# Designing a nanobody against an Aliidiomarina histidine kinase

The target is a histidine kinase from Aliidiomarina, possibly a single domain of it.

Target sequence: MSALDTNLLEQYTDMLGIKGLRDSLNMFIELMPEYMQELDSVVHARDEQATRSQAHKMKGACRSLGFSGLAQPMEHIEKNRWTWEEVEQLLESWPNQLSQDIAQATAWLDAR

Starting nanobody: EVQLVESGGGLVQAGGSLRLSCVASGIDIRFHTMAWYRQPPGNERDWVATIRGRRTEYADSVKGRFTVSRDNAKNTLYLQMNSLEPEDTATYYCWDKFKNIWGQGTLVTVSS

In silico complex, binder last:
């Protein structure tokens, strides 16, 4: 699965322009530290319902900008069976994947 | 590969100030939960402060005197230490929660 849905980004560029899409990406970047903080907090508290709810919110944010690779683990946390060990493993890898995918989206925009 | 490198330690008189730095590579600190710990001579490593997103938490012993922050452009975590006391003498370490990685430490000595 591609980390970045470039077909969706092309559609957004057609609708919003390069500046509009860049503004949306910047808003996403500003929100993610807070969303990560909340996810880390509810996982630490072992609060399953809050964990699923936070993952749902993060999944939606990722999908809205075509971050399919980032959305998939959040959908798993939202909808599937898992253990707290599995969720913590996802938290170990997800922040670096987030940074990589943001860099790819930024480079894609910069090349336009 | 993830690395954390602390610096800024040294000898300072009681009442003085120091700012410690932790330069990160291999991670994007914007999206990580990170912390400062300290190890007084002959003692165990104690938690000092945590930063996650925009939120900070502090050990009671350092509240009001220490401030944790970061510079995203330099990928660097800071610990501003004011009103230093001899009891603050320790090797200070930065830590990344998600990768469970420690720096090598920087020694702070506070003389009376």
């Amino acid at each position: 699965m591609s980390a970045l849905d470039t077909n969706l980004l092309e559609q957004y560029t057609d609708m919003l322009g390069i500046k509009g899409l860049r503004d949306s990406l910047n808003m996403f970047i500003e929100l993610m530290p807070e969303y990560m903080q909340e996810l880390d907090s509810v996982v630490h508290a072992r609060d399953e319902q809050a964990t699923r709810s936070q993952a749902h919110k993060m999944k939606g944010a990722c999908r809205s900008l075509g971050f399919s690779g980032l959305a998939q683990p959040m959908e798993h946390i939202e909808k599937n069976r898992w253990t707290w060990e599995e969720v913590e493993q996802l938290l170990e890898s997800w922040p670096n994947q987030l940074s990589q995918d943001i860099a790819q989206a930024t480079a894609w925009l910069d090349a336009r | 590969e993830v690395q954390l490198v602390e610096s800024g330690g040294g000898l300072v008189q009681a009442g003085g100030s120091l700012r410690l730095s932790c330069v990160a590579s291999g991670i994007d600190i914007r999206f990580h939960t990170m912390a400062w710990y300290r190890q007084p001579p002959g003692n165990e490593r104690d938690w000092v402060a945590t930063i996650r997103g925009r939120r900070t938490e502090y050990a009671d012993s350092v509240k009001g005197r220490f401030t944790v922050s970061r510079d995203n452009a330099k990928n660097t975590l800071y610990l501003q230490m004011n009103s230093l006391e001899p009891e603050d003498t320790a090797t200070y370490y930065c830590w990344d929660k998600f990768k469970n990685i420690w720096g090598q430490g920087t020694l702070v000595t506070v003389s009376s």

The site is a helical surface where the target's hydrophobic Pro33, Met36, Pro95, Leu98 and Ile102 lie among the polar Glu34, Gln37, Asp40 and Ser99. Numbering is sequential along each chain, with no antibody scheme applied. Nothing here is measured: every structure and outcome is a prediction. The starting nanobody is the first working design, and residues not marked as the target's are the binder's.

Variant 1. D28T/R30Y/F98Y alters CDR1 and CDR3. Asp28 hydrogen-bonds to target Ser99, Arg30 grazes target Ile29 and Pro33, and Phe98 packs against target Met36, Asp40 and Pro95. Introducing these substitutions is predicted to lower binding. No reliable pose emerges, and the blame cannot be divided.

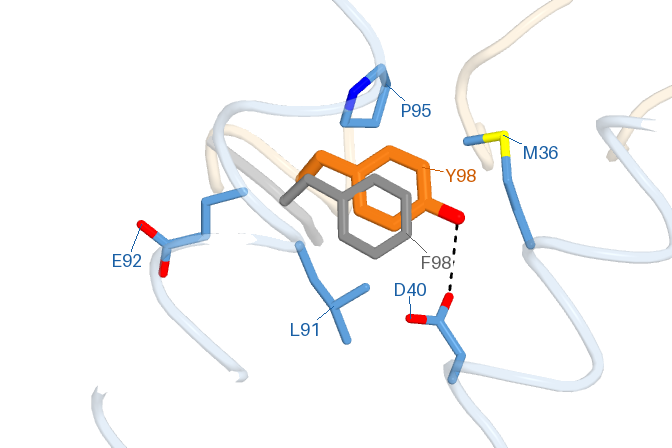
F98Y near target Met36, Asp40 and Pro95, with the old side chain gray, the new one orange and target residues blue. Each close-up shows one of several predicted models, with close polar atoms joined by dashes; the text goes by what most predictions agree on, which may be fewer bonds.

Variant 2. K97E/F98W replaces Lys97, salt-bridged to target Asp40, and Phe98, which rests on target Met36, Asp40 and Pro95. Predicted binding deteriorates. The pose is uncertain, but glutamate could repel that aspartate, and tryptophan may be too bulky.

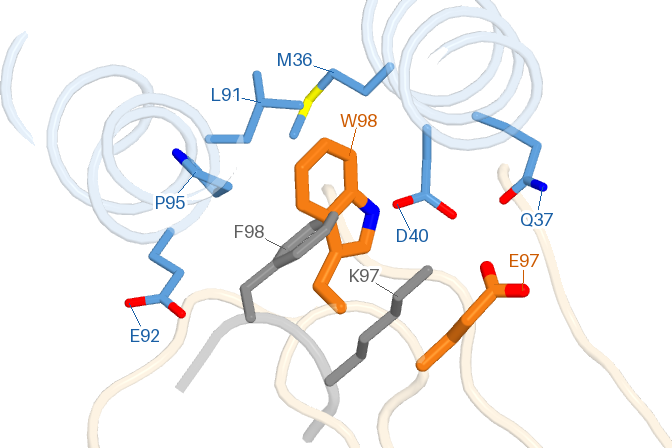
K97E/F98W near target Met36, Asp40 and Pro95.

Variant 3. R52F changes a CDR2 arginine lying against target Gln37. The prediction is better binding, and this becomes the working design. Phe52 keeps the contact, perhaps covering the glutamine with a flat, rigid ring without burying a charge.

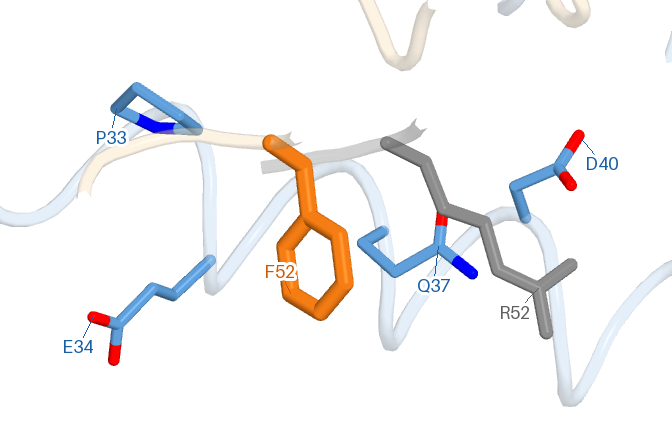
R52F near target Pro33, Glu34 and Gln37.

Variant 4. In R30S/F31W/R54N, both arginines touch the target only lightly, while Phe31 nestles among target Ile29, Pro33, Leu98, Ser99 and Ile102. This variant is expected to bind far worse. Its placement is unresolved; tryptophan may overfill the hydrophobic patch, though the other substitutions could contribute.

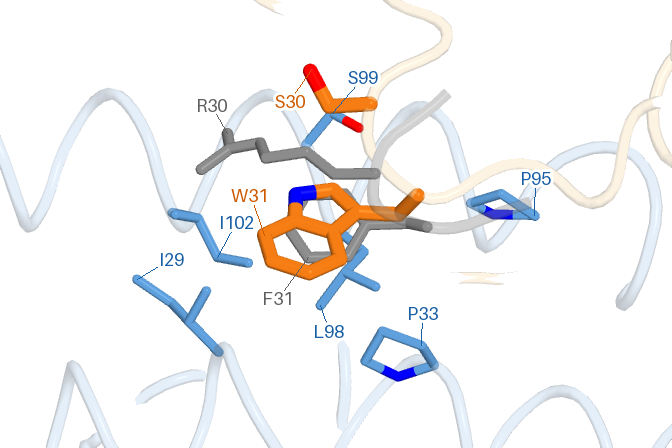
R30S/F31W near target Ile29, Pro33, Leu98 and Ile102.

Variant 5. F31L/F52M/R55Y replaces Phe31 in that patch, Phe52 on target Gln37, and Arg55, here salt-bridged to target Glu34. When these enter the working design, predicted binding is greatly weakened. No dependable pose remains, possibly because the rings and the charge pair go together.

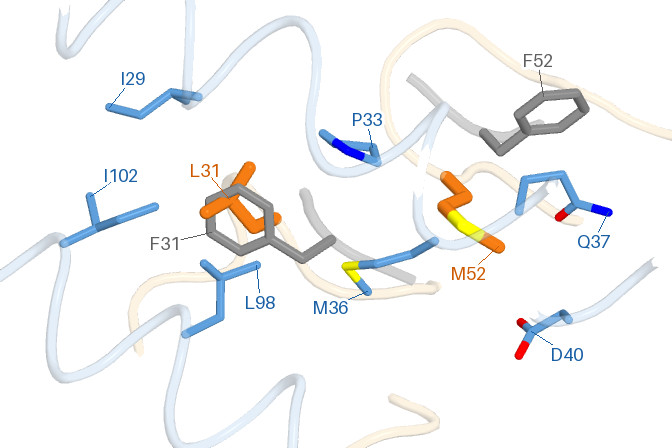
F31L/F52M near target Pro33, Gln37 and Leu98.

Variant 6. T33R/G53A/R54K changes Thr33, hydrogen-bonded to target Gln37, and Gly53 and Arg54, which skim target Pro33 and Glu30 respectively. Introducing them is predicted to raise binding, and all are carried forward. Arg33 forms a salt bridge with target Asp40, Ala53 packs against target Pro33, Glu34 and Gln37, and Lys54 rests on target Glu34 with a backbone hydrogen bond. Phe31 and Phe52 reach target Met36 and His32 bonds to target Asn96, while Asp28 loses its bond to target Ser99. Charge pairing and closer packing plausibly share the credit.

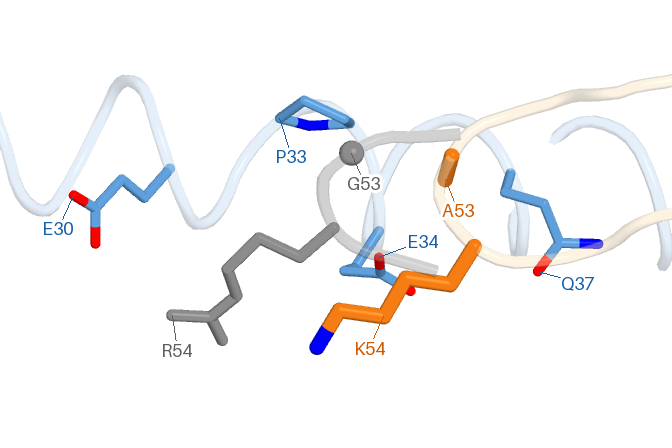
G53A/R54K near target Glu30, Pro33, Glu34 and Gln37.

Variant 7. D28S replaces an aspartate that now only brushes target Ser99. Predicted binding falls sharply, and the pose becomes uncertain. So faint a contact does not explain this; Asp28 may help shape CDR1.

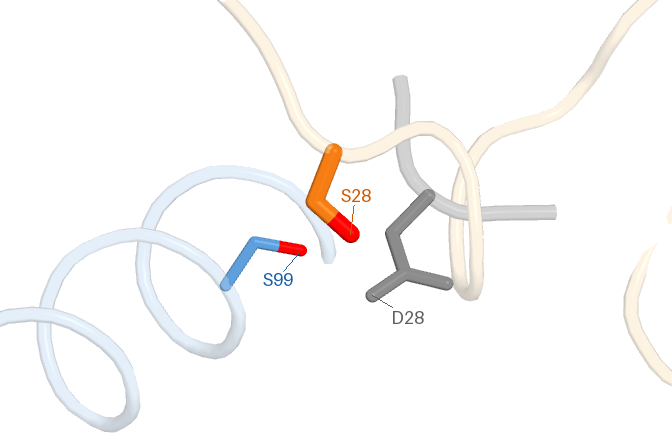
D28S beside target Ser99.

Variant 8. I27Y enlarges a CDR1 residue that grazes target Asn96. Against the working design, the computed result is far worse. Tyr27 still only grazes it, while Ala53 and Lys54 lose their hold on target Glu34. The larger ring may disturb how the loops sit.

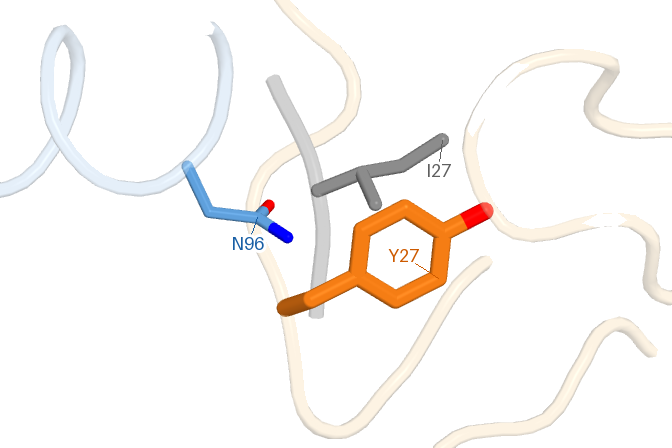
I27Y beside target Asn96.

Variant 9. F31V/F52Y changes Phe31, on target Pro33, Met36, Leu98, Ser99 and Ile102, and Phe52, on target Met36, Gln37 and Asp40. This variant is expected to bind much worse. The pose shifts: Val31 stays in the patch, but Tyr52 makes only glancing contact and His32 leaves target Pro95 and Asn96. A smaller anchor, an added hydroxyl or both may spoil the fit.

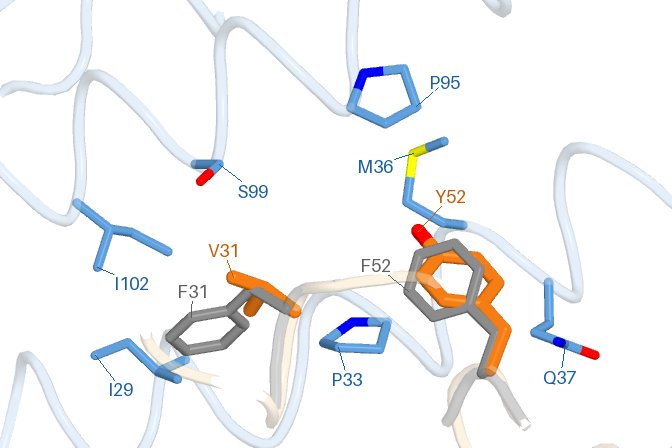
F31V/F52Y near target Pro33, Met36 and Gln37, with the old binder laid onto the new pose.

Variant 10. I27L/D28P/R30S alters CDR1 residues that lightly touch target Asn96, Ser99, and Ile29 and Pro33, respectively. When they are introduced, modelled binding is greatly weakened, with no trustworthy pose. Proline could distort the loop, but its effect is not isolated.

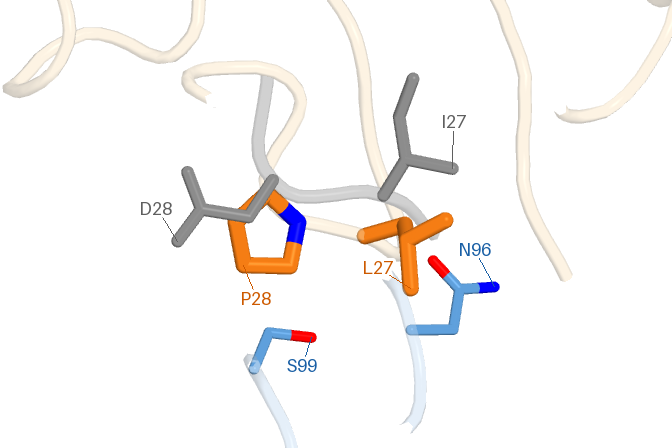
I27L/D28P near target Asn96 and Ser99, with the variant laid onto the earlier design's pose.

Variant 11. I27N/F52M/K54Y replaces Ile27 near target Asn96, Phe52 on target Met36, Gln37 and Asp40, and Lys54 on target Glu34. Introducing these is predicted to lower binding. In a shifted pose, Asn27 and Met52 lack steady contacts, while Tyr54 takes over Phe52's surface and hydrogen-bonds to the backbone of target Leu91. That apparently cannot repay the losses, which include Arg33's salt bridge.

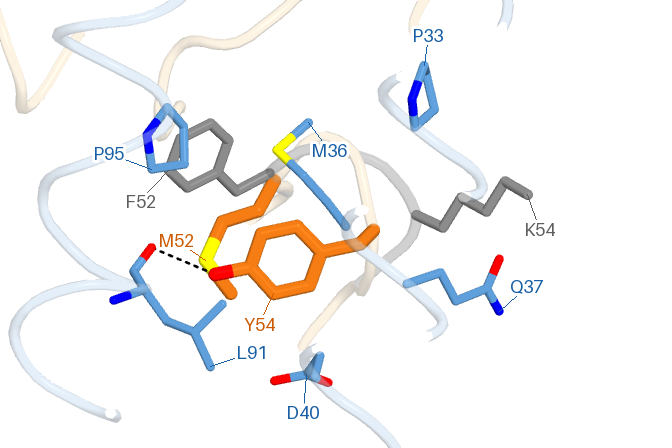
F52M/K54Y near target Met36, Gln37, Asp40 and Leu91, with the old binder laid onto the new pose.

Variant 12. R30L replaces an arginine skimming target Ile29 and Pro33. Predicted binding holds steady, and the substitution is not kept. Leu30 packs against target Pro33 and Gly26 gains a backbone hydrogen bond to target Asn96, but Lys97 loses a salt bridge to target Glu88. These may cancel.

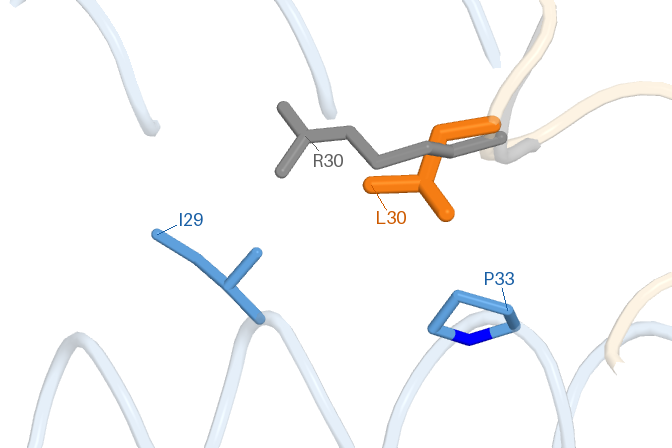
R30L near target Ile29 and Pro33.

Variant 13. F31I/F52I replaces the ring in the target's hydrophobic patch and the ring over target Met36, Gln37 and Asp40. The prediction is far worse binding, without a settled pose. Isoleucine is hydrophobic too, so ring size and shape probably matter at one or both positions.

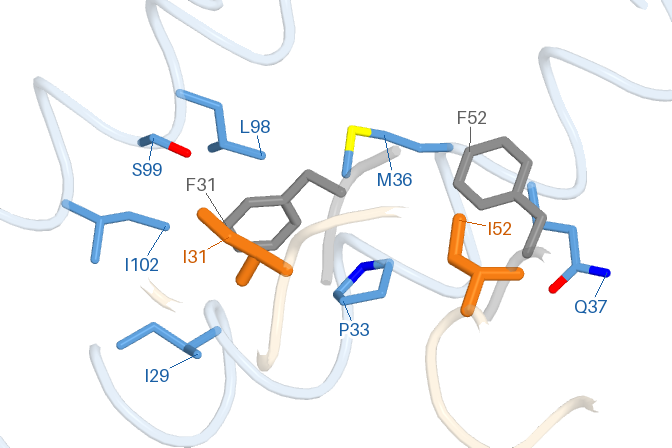
F31I/F52I near target Pro33, Met36, Gln37 and Leu98.

Variant 14. R30I/K99G changes Arg30, skimming target Ile29 and Pro33, and Lys99 in CDR3, skimming target Glu92 and Asn96. This variant is expected to bind better and becomes the working design. Ile30 packs against target Pro33, Gly99 has no lasting contact, and Asp28 regains its bond to target Ser99, although Lys97 loses target Glu88 and Phe98 loses target Leu91. Since leucine reached the same proline without benefit, isoleucine's shape or glycine's flexibility may be responsible.

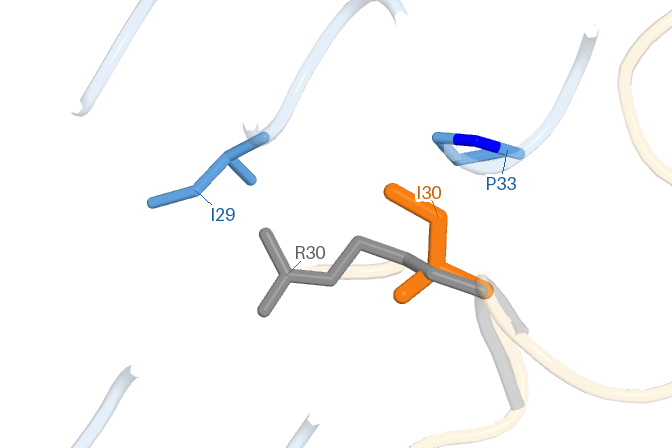
R30I near target Ile29 and Pro33.

Variant 15. R55W replaces an arginine now resting on target Gln37. When it is introduced, predicted binding is essentially unchanged, and Arg55 stays. Tryptophan makes the same contact, suggesting that charge is dispensable here.

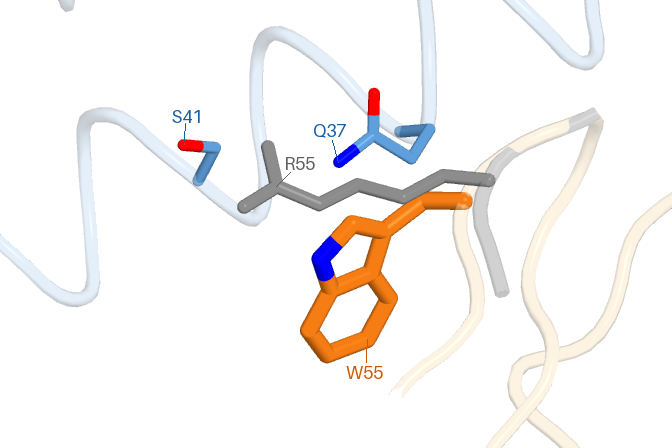
R55W near target Gln37 and Ser41.

Variant 16. K54G removes a side chain lying against target Glu34, where the residue also makes a backbone hydrogen bond. Introducing it is predicted to lower binding. Gly54 hardly reaches the glutamate, so lysine probably supplies packing and steadies the backbone.

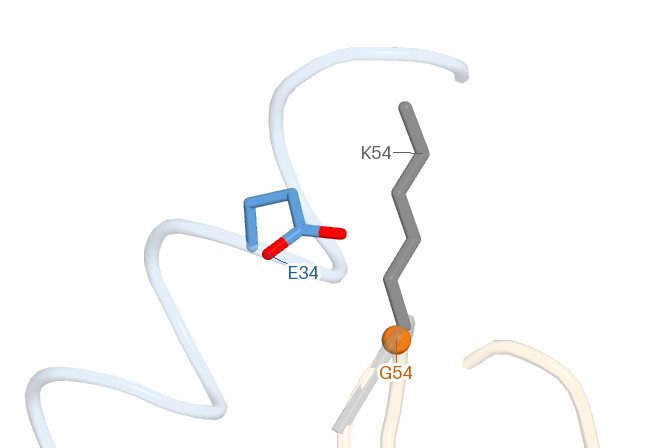
K54G beside target Glu34.

Variant 17. I30V shortens the side chain on target Pro33. Predicted binding holds steady, and Ile30 is retained. Valine keeps the contact, so the extra carbon seems unnecessary.

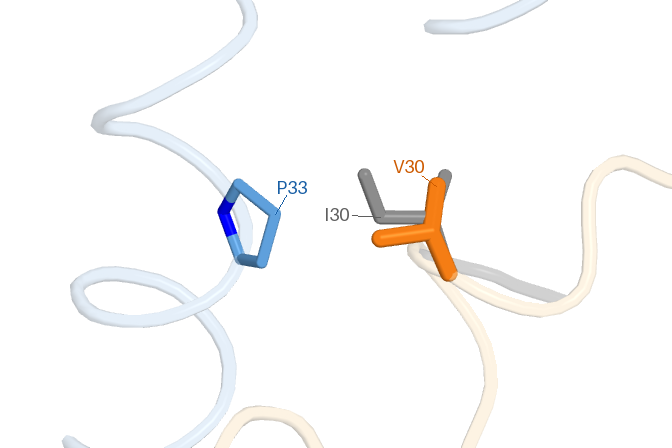
I30V beside target Pro33.

Variant 18. A53R replaces the alanine tucked against target Pro33, Glu34 and Gln37. The computed result is far worse than the working design, with no reliable pose. Despite the nearby acid, there is probably no room for arginine.

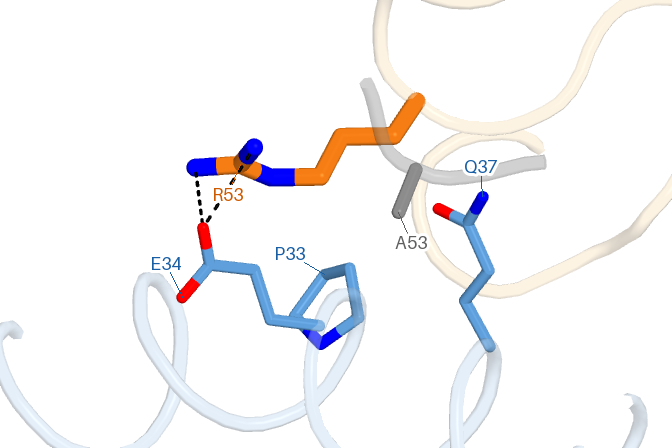
A53R near target Pro33, Glu34 and Gln37.

The best design overall is variant 14, carrying R30I/T33R/R52F/G53A/R54K/K99G. It is predicted to bind far better than the start, with a confidently modelled interface.

Final nanobody: EVQLVESGGGLVQAGGSLRLSCVASGIDIIFHRMAWYRQPPGNERDWVATIFAKRTEYADSVKGRFTVSRDNAKNTLYLQMNSLEPEDTATYYCWDKFGNIWGQGTLVTVSS

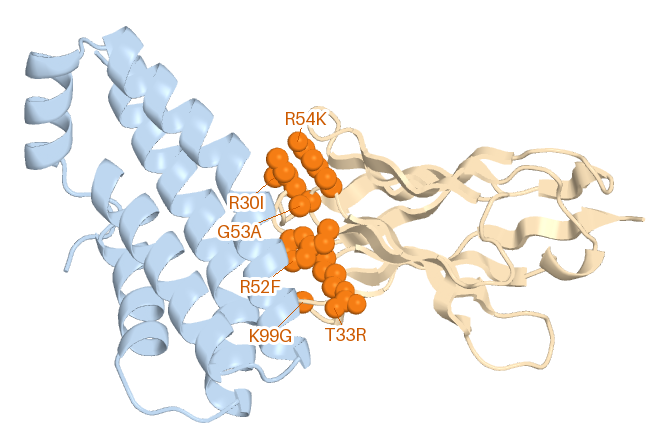
The final complex, with the target pale blue, the binder pale orange and side chains that differ from the start as orange spheres.

The predictions favor phenylalanine at binder position 31, against target Pro33, Met36, Leu98 and Ile102, and at 52, over target Met36, Gln37 and Asp40. Phe98 and His32 cover target Pro95, while positive charges at 33 and 97 pair with target Asp40. Position 53 suits a small residue, and 54 a lysine against target Glu34. Position 30 accepts isoleucine or valine, and 55 arginine or tryptophan.

They disfavor bulk at 53, glycine at 54, and disturbing Ile27 or Asp28, however modest their contacts look. Replacing Phe31, Phe52, Lys97 or Phe98 also appears risky, though that evidence comes from combined substitutions.